# Minibinder substitutions against an acetyltransferase (GNAT) domain-containing protein

The target is an acetyltransferase (GNAT) domain-containing protein from Alphaproteobacteria.

Target sequence: MAEYPLVTGHAAWVALATPPPGIAFAREEGRLDPAEYTALVRASGLVRPVDDAARMAAMVAGSNLIVTARDATGRLLGAARSFTDFAYGCYLSDLCVDPAGQGQGIGRALIAETKRILGPGCMLLLLSAPDPMTWYPKLGMERVANGFIIRRDG

Starting minibinder sequence: SPERRIIINAPSDDVEFYKQILKYFIKREDNPKMLAALKEALEAVENGEKPSQIVVTSDGKAELFYGEDYLKQ

Here is the predicted structure of the unmutated complex.
């Protein structure tokens, strides 16, 4: 499996914020259908409460930055769903790519587009699952050792 | 919050991709300035423009880039 090199700094991430050929990126927070999003999450294999429609809808409605990746037909092939103040911090909660869009660099480009939108003064933070093969090697983000968590139940 | 944008990237000879995705967004866009910009971009492609990237922003700006033109902005 190919590893991406570490990408350091805002400008280097901005340089990667180009959709792969045949893909359109758009911001769709406030306008993304939760059922469409849930179908993407299910197809991607990202572990989320996809059978709890009310919770999935709350997740989508509560996120103020959602960058989508769509093909020419408008099919949702990927999304990065985040929470941010656009000034200092951003938590990227879900990074999902439909198997039909995997291997094109959509996930990394969604991270880069998210960071571009945020600006140089706003950090982008995420928690990776402990090693799903489809997600972990495609990052180029710096690992940090100073995170602390109170786990959710369920 | 930062200005909303749509970024479309495909080979310049994939004219049908550009037409199809622009029509998809036009059908769903409710911001008048952004809708007008999407329609402007579609008209340019229908009239023979062959961009390698299109960027449309919520302030009503439509920019078409050719080859590596977007690297010079």
């Amino acid at each position: 499996m190919a590893e991406y090199p570490l990408v350091t700094g805002h400008a280097a991430w901005v340089a990667l914020a180009t959709p792969p050929p045949g893909i359109a990126f758009a911001r769709e927070e406030g306008r993304l259908d939760p059922a469409e999003y849930t179908a993407l999450v299910r197809a991607s294999g990202l572990v989320r409460p996809v059978d709890d429609a009310a919770r999935m809808a709350a997740m989508v409605a509560g996120s103020n930055l959602i960058v989508t990746a769509r093909d020419a037909t408008g099919r949702l092939l990927g999304a990065a769903r985040s929470f941010t103040d656009f000034a200092y911090g951003c938590y990227l909660s879900d990074l999902c790519v439909d198997p039909a869009g995997q291997g094109q660099g959509i996930g990394r480009a969604l991270i880069a587009e998210t960071k571009r939108i945020l600006g140089p003064g706003c950090m982008l933070l995420l928690l990776s699952a402990p090693d799903p093969m489809t997600w972990y090697p495609k990052l180029g983000m710096e690992r940090v050792a100073n995170g602390f968590i109170i786990r959710r139940d369920g | 919050s930062p200005e909303r944008r749509i970024i479309i990237n495909a080979p310049s000879d994939d004219v049908e991709f550009y037409k199809q995705i622009l029509k998809y967004f036009i059908k769903r866009e409710d911001n008048p300035k952004m809708l007008a910009a999407l329609k402007e971009a579609l008209e340019a492609v229908e009239n023979g423009e062959k961009p390698s990237q299109i960027v449309v922003t919520s302030d009503g700006k439509a920019e078409l880039f050719y080859g590596e033109d977007y690297l010079k902005q």

All structures and outcomes described here are computed predictions, and binding was never measured.

## 1. Ser1→Arg and Arg4→Met

For the Ser1→Arg, Arg4→Met variant, predicted affinity falls relative to the starting design. Binder Ser1 had no stable contact, and Arg4 lay near the like-charged target Arg31. Methionine should relieve that repulsion, but the variant cannot be placed reliably, leaving the loss unexplained.

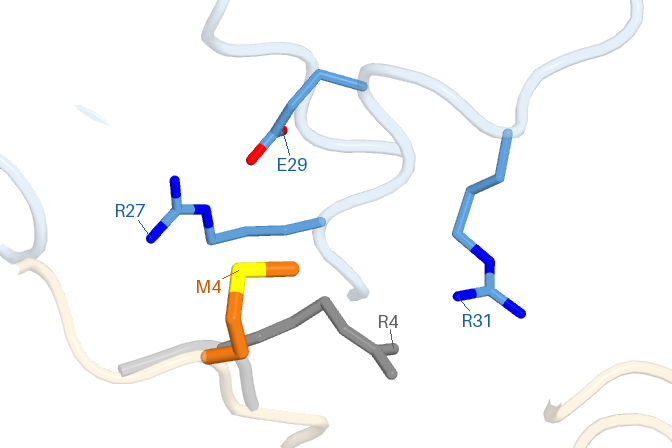
Arg4→Met near target Arg27, Glu29 and Arg31, with the old side chain gray, the new one orange and target residues blue. The close-ups each come from a single predicted structure, whose polar contacts are dashed; the text counts only contacts that most of the models share.

## 2. Pro2→Gly, Ile6→Met and Phe17→Trp

Following Pro2→Gly, Ile6→Met and Phe17→Trp, predicted binding is reduced. Of these binder residues, only Phe17 made steady contact, against target Gly22, Ile23, Asp71 and Ala72. Tryptophan may be too bulky there, although the variant's placement is uncertain.

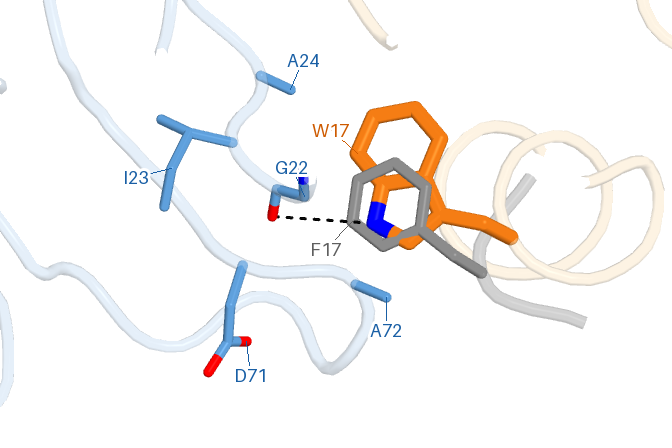
Phe17→Trp with target Gly22, Ile23, Ala24, Asp71 and Ala72.

## 3. Tyr24→Phe

With the starting design as the baseline, Tyr24→Phe raises predicted affinity. The helix residue loses its hydrogen bond to target Arg70 but still rests against Arg70 and Gly74, suggesting that the ring matters more than the hydroxyl. Binder Arg5 gains a salt bridge to target Glu113, and binder Ile8 reaches target Ala24. This variant becomes the working design.

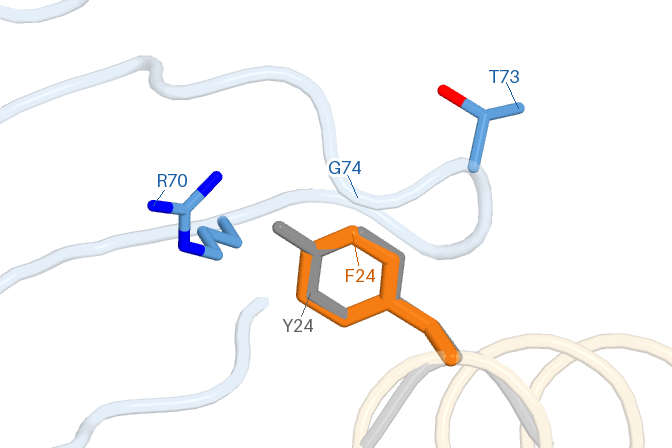
Tyr24→Phe with target Arg70, Thr73 and Gly74.

## 4. Asn9→Tyr, Phe17→Lys and Gln20→Asp

For the Asn9→Tyr, Phe17→Lys, Gln20→Asp variant, modelled affinity falls. Binder Tyr9 covers target Thr18 to Pro21 but loses hydrogen bonds to Pro19 and Ile23. On the binder helix, Lys17 and Asp20 only graze target Ala72, a nonpolar surface that probably suits charges poorly.

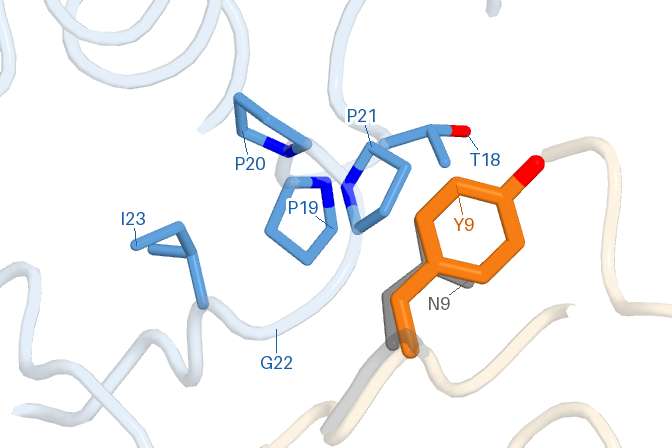
Asn9→Tyr with target Thr18 through Ile23.

## 5. Pro2→Asp

Following Pro2→Asp, computed binding is reduced. Binder Pro2 lay against target Phe86 and Ile117 and made a backbone hydrogen bond to Arg27. Aspartate gives these up, and the Arg5 and Ile8 contacts gained in variant 3 also disappear, which may account for the loss.

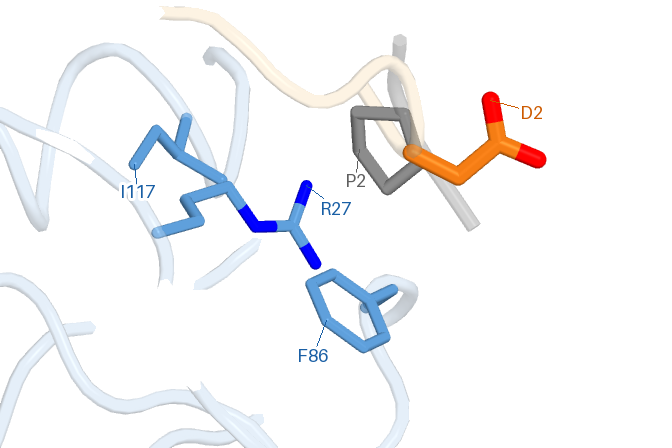
Pro2→Asp with target Arg27, Phe86 and Ile117.

## 6. Glu3→Ile and Ile8→Met

Against the working design, Glu3→Ile with Ile8→Met markedly raises predicted affinity. Binder position 3 still only brushes target Arg27, and position 8, on the first strand, still meets target Ala24. Flexible methionine may fit better, but the contacts do not explain the gain. Both substitutions are carried forward.

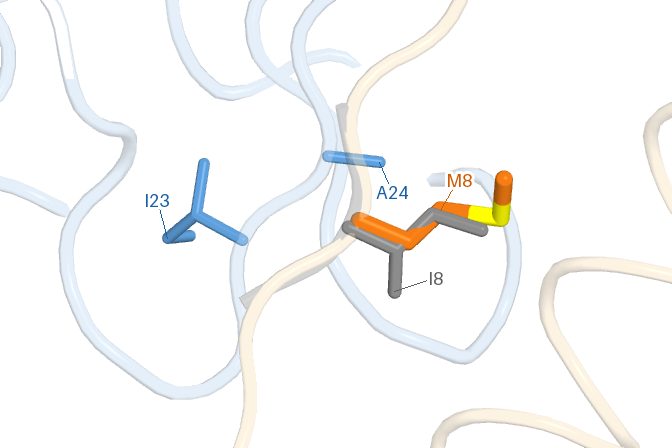
Ile8→Met with target Ile23 and Ala24.

## 7. Pro2→Asp and Asn9→Ala

For the Pro2→Asp, Asn9→Ala variant, predicted affinity rises. Binder Asp2 has no stable contact. Ala9 gives up target Pro19 but keeps backbone hydrogen bonds with Gly22 and Ile23, and binder Arg5 gains one to the target Ala17 backbone. Since Pro2→Asp alone was unfavorable, alanine may be responsible, although the background has changed. Both are retained.

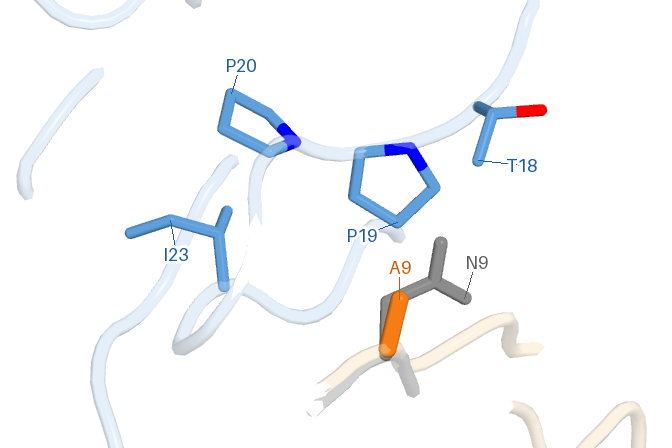
Asn9→Ala with target Thr18, Pro19, Pro20 and Ile23.

## 8. Arg4→Glu and Phe17→Tyr

Following Arg4→Glu and Phe17→Tyr, modelled binding is reduced. Binder position 4 exchanges one like-charged neighbor, target Arg31, for another, Glu29. Binder Tyr17 hydrogen-bonds to the target Ile23 backbone but no longer nestles against that residue. Either change could be responsible.

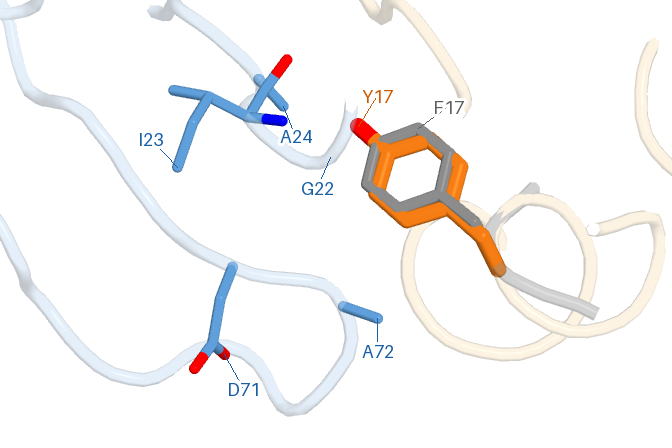
Phe17→Tyr with target Gly22, Ile23, Ala24, Asp71 and Ala72.

## 9. Ala9→Asp and Phe17→Tyr

With the working design as the baseline, Ala9→Asp with Phe17→Tyr sharply lowers predicted affinity. No reliable binding arrangement emerges. Tyr17 accompanied a smaller loss in variant 8, so a charge at binder position 9, where the backbone paired with target Gly22 and Ile23, may add a penalty.

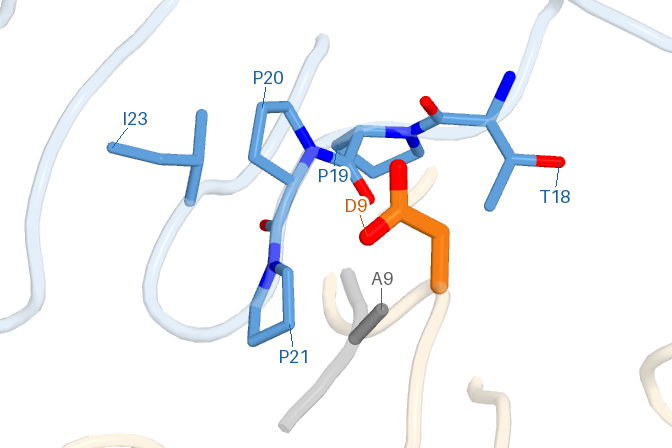
Ala9→Asp with target Thr18, Pro19, Pro20, Pro21 and Ile23.

## 10. Gln20→Arg

For the Gln20→Arg variant, computed affinity falls. Both side chains lie against target Ala72. Binder Arg5 loses its hydrogen bond to target Ala17 while other contacts form, so the cause is unclear.

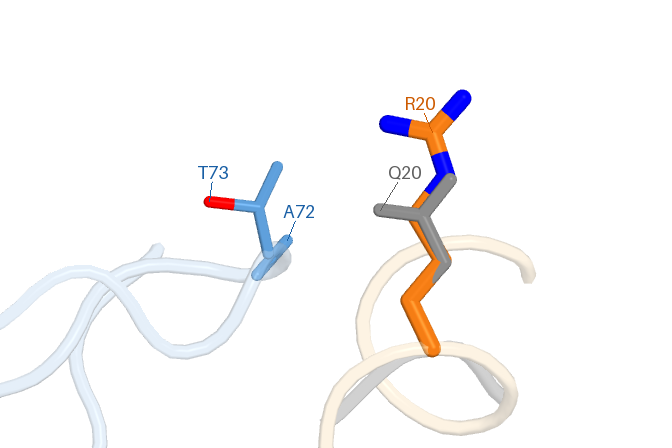
Gln20→Arg with target Ala72 and Thr73.

## 11. Ser1→Asp and Phe24→Tyr

Following Ser1→Asp and Phe24→Tyr, predicted binding is greatly reduced. Binder position 1 loses a marginal contact with target Arg27. Tyr24 restores the hydrogen bond to target Arg70, but binder Arg28 loses its salt bridge to target Glu28. The result agrees with the earlier preference for phenylalanine, though Asp1 may contribute.

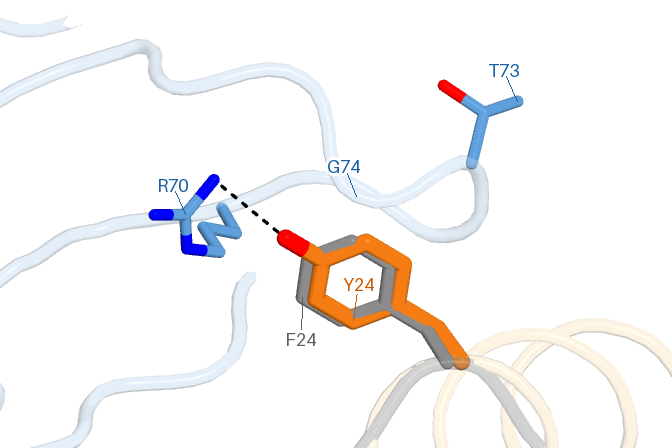
Phe24→Tyr with target Arg70, Thr73 and Gly74.

## 12. Met8→Ala

Against the working design, Met8→Ala strongly lowers modelled affinity. Alanine still touches target Ala24, but binder Phe25 no longer does. The long methionine side chain probably supports nonpolar packing that a methyl group cannot.

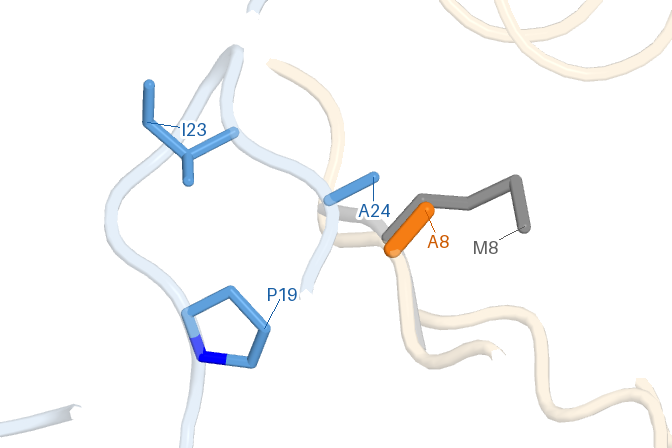
Met8→Ala with target Pro19, Ile23 and Ala24.

## 13. Arg5→Tyr, Lys23→Ser and Ser52→Thr

For the Arg5→Tyr, Lys23→Ser, Ser52→Thr variant, predicted affinity rises. Binder Arg5 engaged target Ala17 and Glu113 but sat beside the like-charged Arg116. Tyr5 instead lies on target Ala26 and hydrogen-bonds to Arg31.

The binder strand appears to slip by one residue: Arg4 now pairs with the target Arg27 backbone, Ile6 replaces Ile7 opposite target Phe25, and Met8 pairs with target Gly22 and Ile23. Binder positions 23 and 52 make no steady contact, so Tyr5 is the likeliest cause, though it is not tested alone. All three substitutions are carried forward.

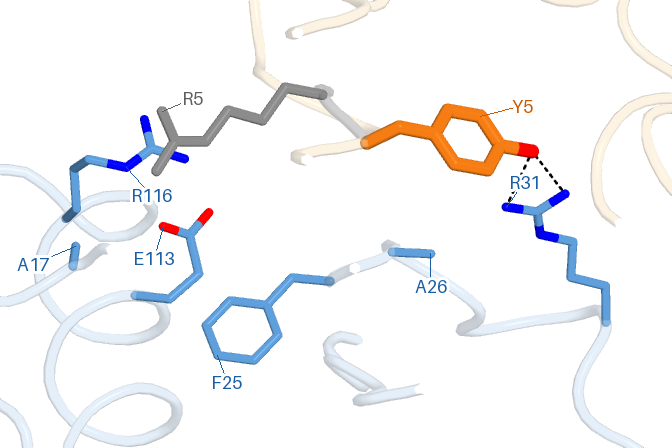
Arg5→Tyr with target Ala17, Phe25, Ala26, Arg31, Glu113 and Arg116.

## 14. Tyr5→Gly and Phe25→His

Following Tyr5→Gly and Phe25→His, computed binding is sharply reduced. Glycine loses the hydrogen bond to target Arg31 and may loosen the strand. Binder Phe25 covered target Ala24, Ala26 and Arg70, whereas the more polar histidine only skims Ala26. The binder shifts, and its Arg4 loses backbone pairing with target Arg27.

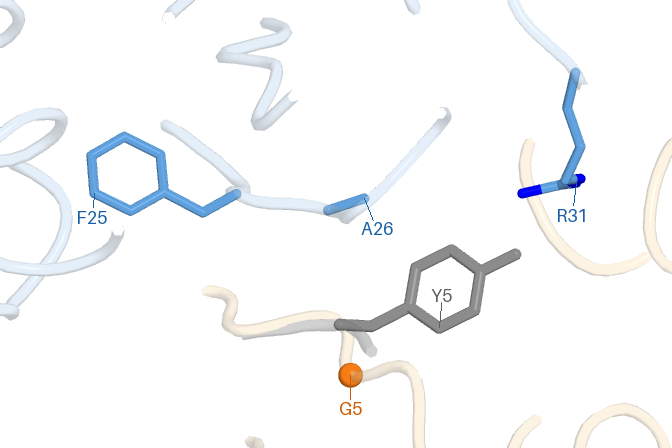
Tyr5→Gly with target Phe25, Ala26 and Arg31.

## 15. Phe24→Tyr and Phe25→Val

With the working design as the baseline, Phe24→Tyr with Phe25→Val greatly lowers predicted affinity. Binder Tyr24 again hydrogen-bonds to target Arg70, while Val25 appears too short to reach the target. A new salt bridge from binder Asp2 to target Arg27 does not compensate.

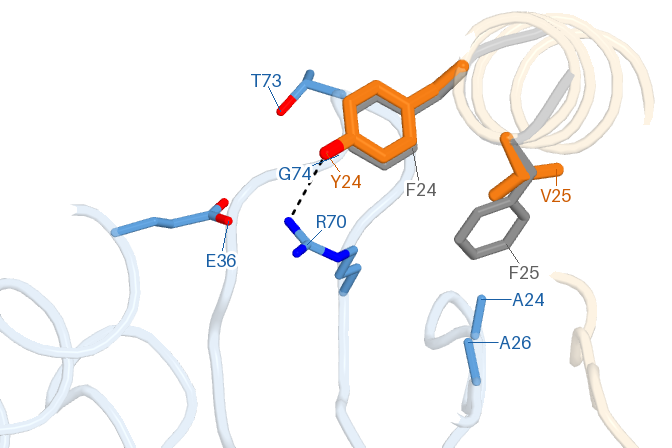
Phe24→Tyr and Phe25→Val with target Ala24, Ala26, Glu36, Arg70, Thr73 and Gly74.

## 16. Ala9→Arg and Phe25→Trp

For the Ala9→Arg, Phe25→Trp variant, modelled affinity falls steeply. Binder Trp25 leaves target Ala24 and Ala26 for Glu28, keeping Arg70. The binder moves, and its positions 8 and 9 both lose backbone bonds to target Gly22. Either larger side chain could force this displacement.

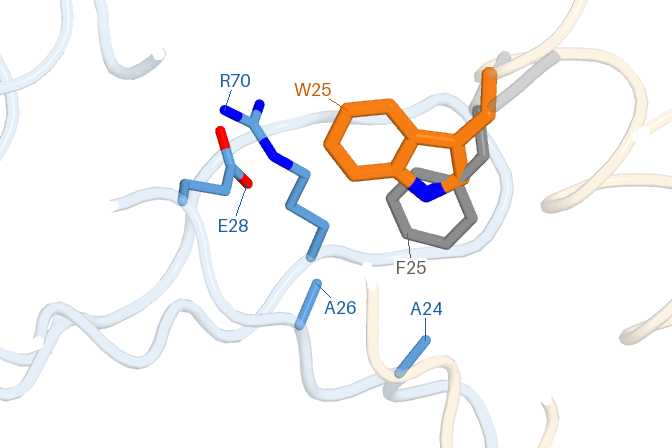
Phe25→Trp with target Ala24, Ala26, Glu28 and Arg70.

## 17. Met8→Ser and Ala9→Tyr

Following Met8→Ser and Ala9→Tyr, predicted binding is markedly reduced. Binder Met8 spanned target Pro19, Pro20 and Pro21. Serine keeps the backbone pairing and hydrogen-bonds to Pro19 but leaves the other two prolines, while binder Tyr9 loses the backbone bond to target Gly22. A polar bond seems a poor replacement for nonpolar coverage here.

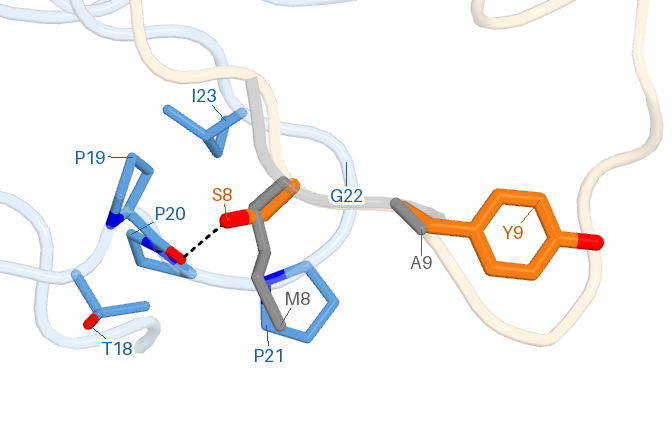
Met8→Ser and Ala9→Tyr with target Thr18 through Ile23.

## 18. Tyr18→Leu and Gln20→Glu

Against the working design, Tyr18→Leu with Gln20→Glu lowers computed affinity. Binder position 18 has no stable target contact in either form. Glu20 keeps target Ala72 but loses Thr73. This uncharged patch may prefer neutral glutamine, although Leu18 could act through the binder's fold.

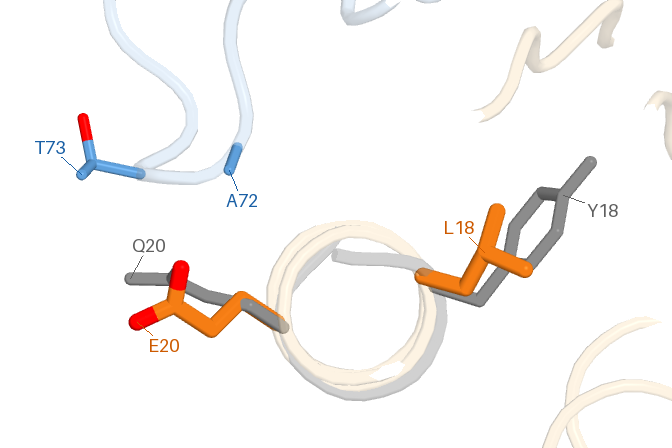
Gln20→Glu and Tyr18→Leu with target Ala72 and Thr73.

## 19. Phe24→Leu

For the Phe24→Leu variant, predicted affinity falls. Leucine hardly reaches target Arg70 and Gly74, and binder Gln20 and Ile21 lose contact with target Thr73 and Ala72, respectively. A flat ring probably seats the helix better.

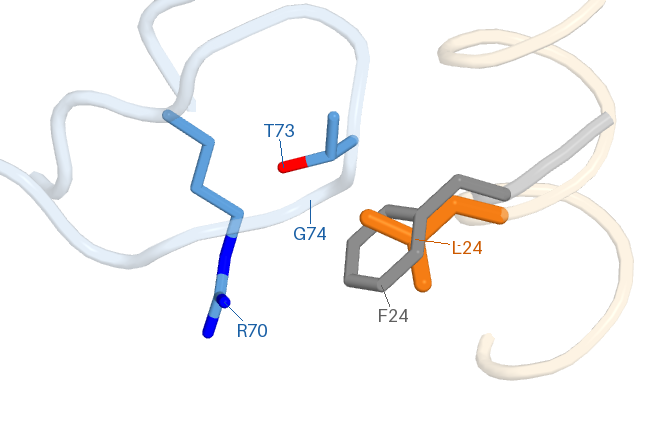
Phe24→Leu with target Arg70, Thr73 and Gly74.

## Final design and target preferences

Variant 13 is the best design overall, with a confidently modelled interface and much stronger predicted binding than the start. It carries Pro2→Asp, Glu3→Ile, Arg5→Tyr, Ile8→Met, Asn9→Ala, Lys23→Ser, Tyr24→Phe and Ser52→Thr.

Final sequence: SDIRYIIMAAPSDDVEFYKQILSFFIKREDNPKMLAALKEALEAVENGEKPTQIVVTSDGKAELFYGEDYLKQ

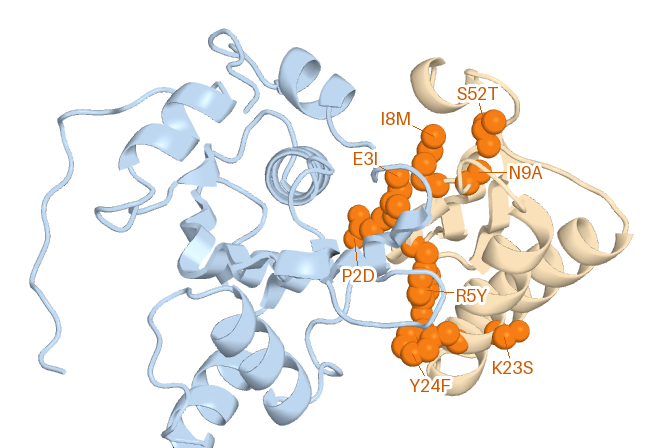
The final complex, with the target pale blue, the binder pale orange and side chains that differ from the start as orange spheres.

The predictions favor a binder strand that pairs its backbone with the target from Gly22 to Arg27. Along it, they favor tyrosine at position 5 beside target Ala26 and Arg31, long nonpolar methionine at 8 over the target's prolines, and small alanine at 9.

On the binder helix, they favor phenylalanine at 17 against target Gly22 and Ala72, at 24 against Arg70 and Gly74, and at 25 against Ala24, Ala26 and Arg70. Neutral glutamine suits position 20. Binder Arg4, Arg28 and Glu29 add salt bridges to target Glu29, Glu28 and Arg31, respectively.

Single substitutions argue against alanine at 8, arginine at 20, and tyrosine or leucine at 24. Less directly, combined substitutions argue against glycine at 5, bulk or charge at 9, acids at 20, and replacing the phenylalanines at 17 or 25.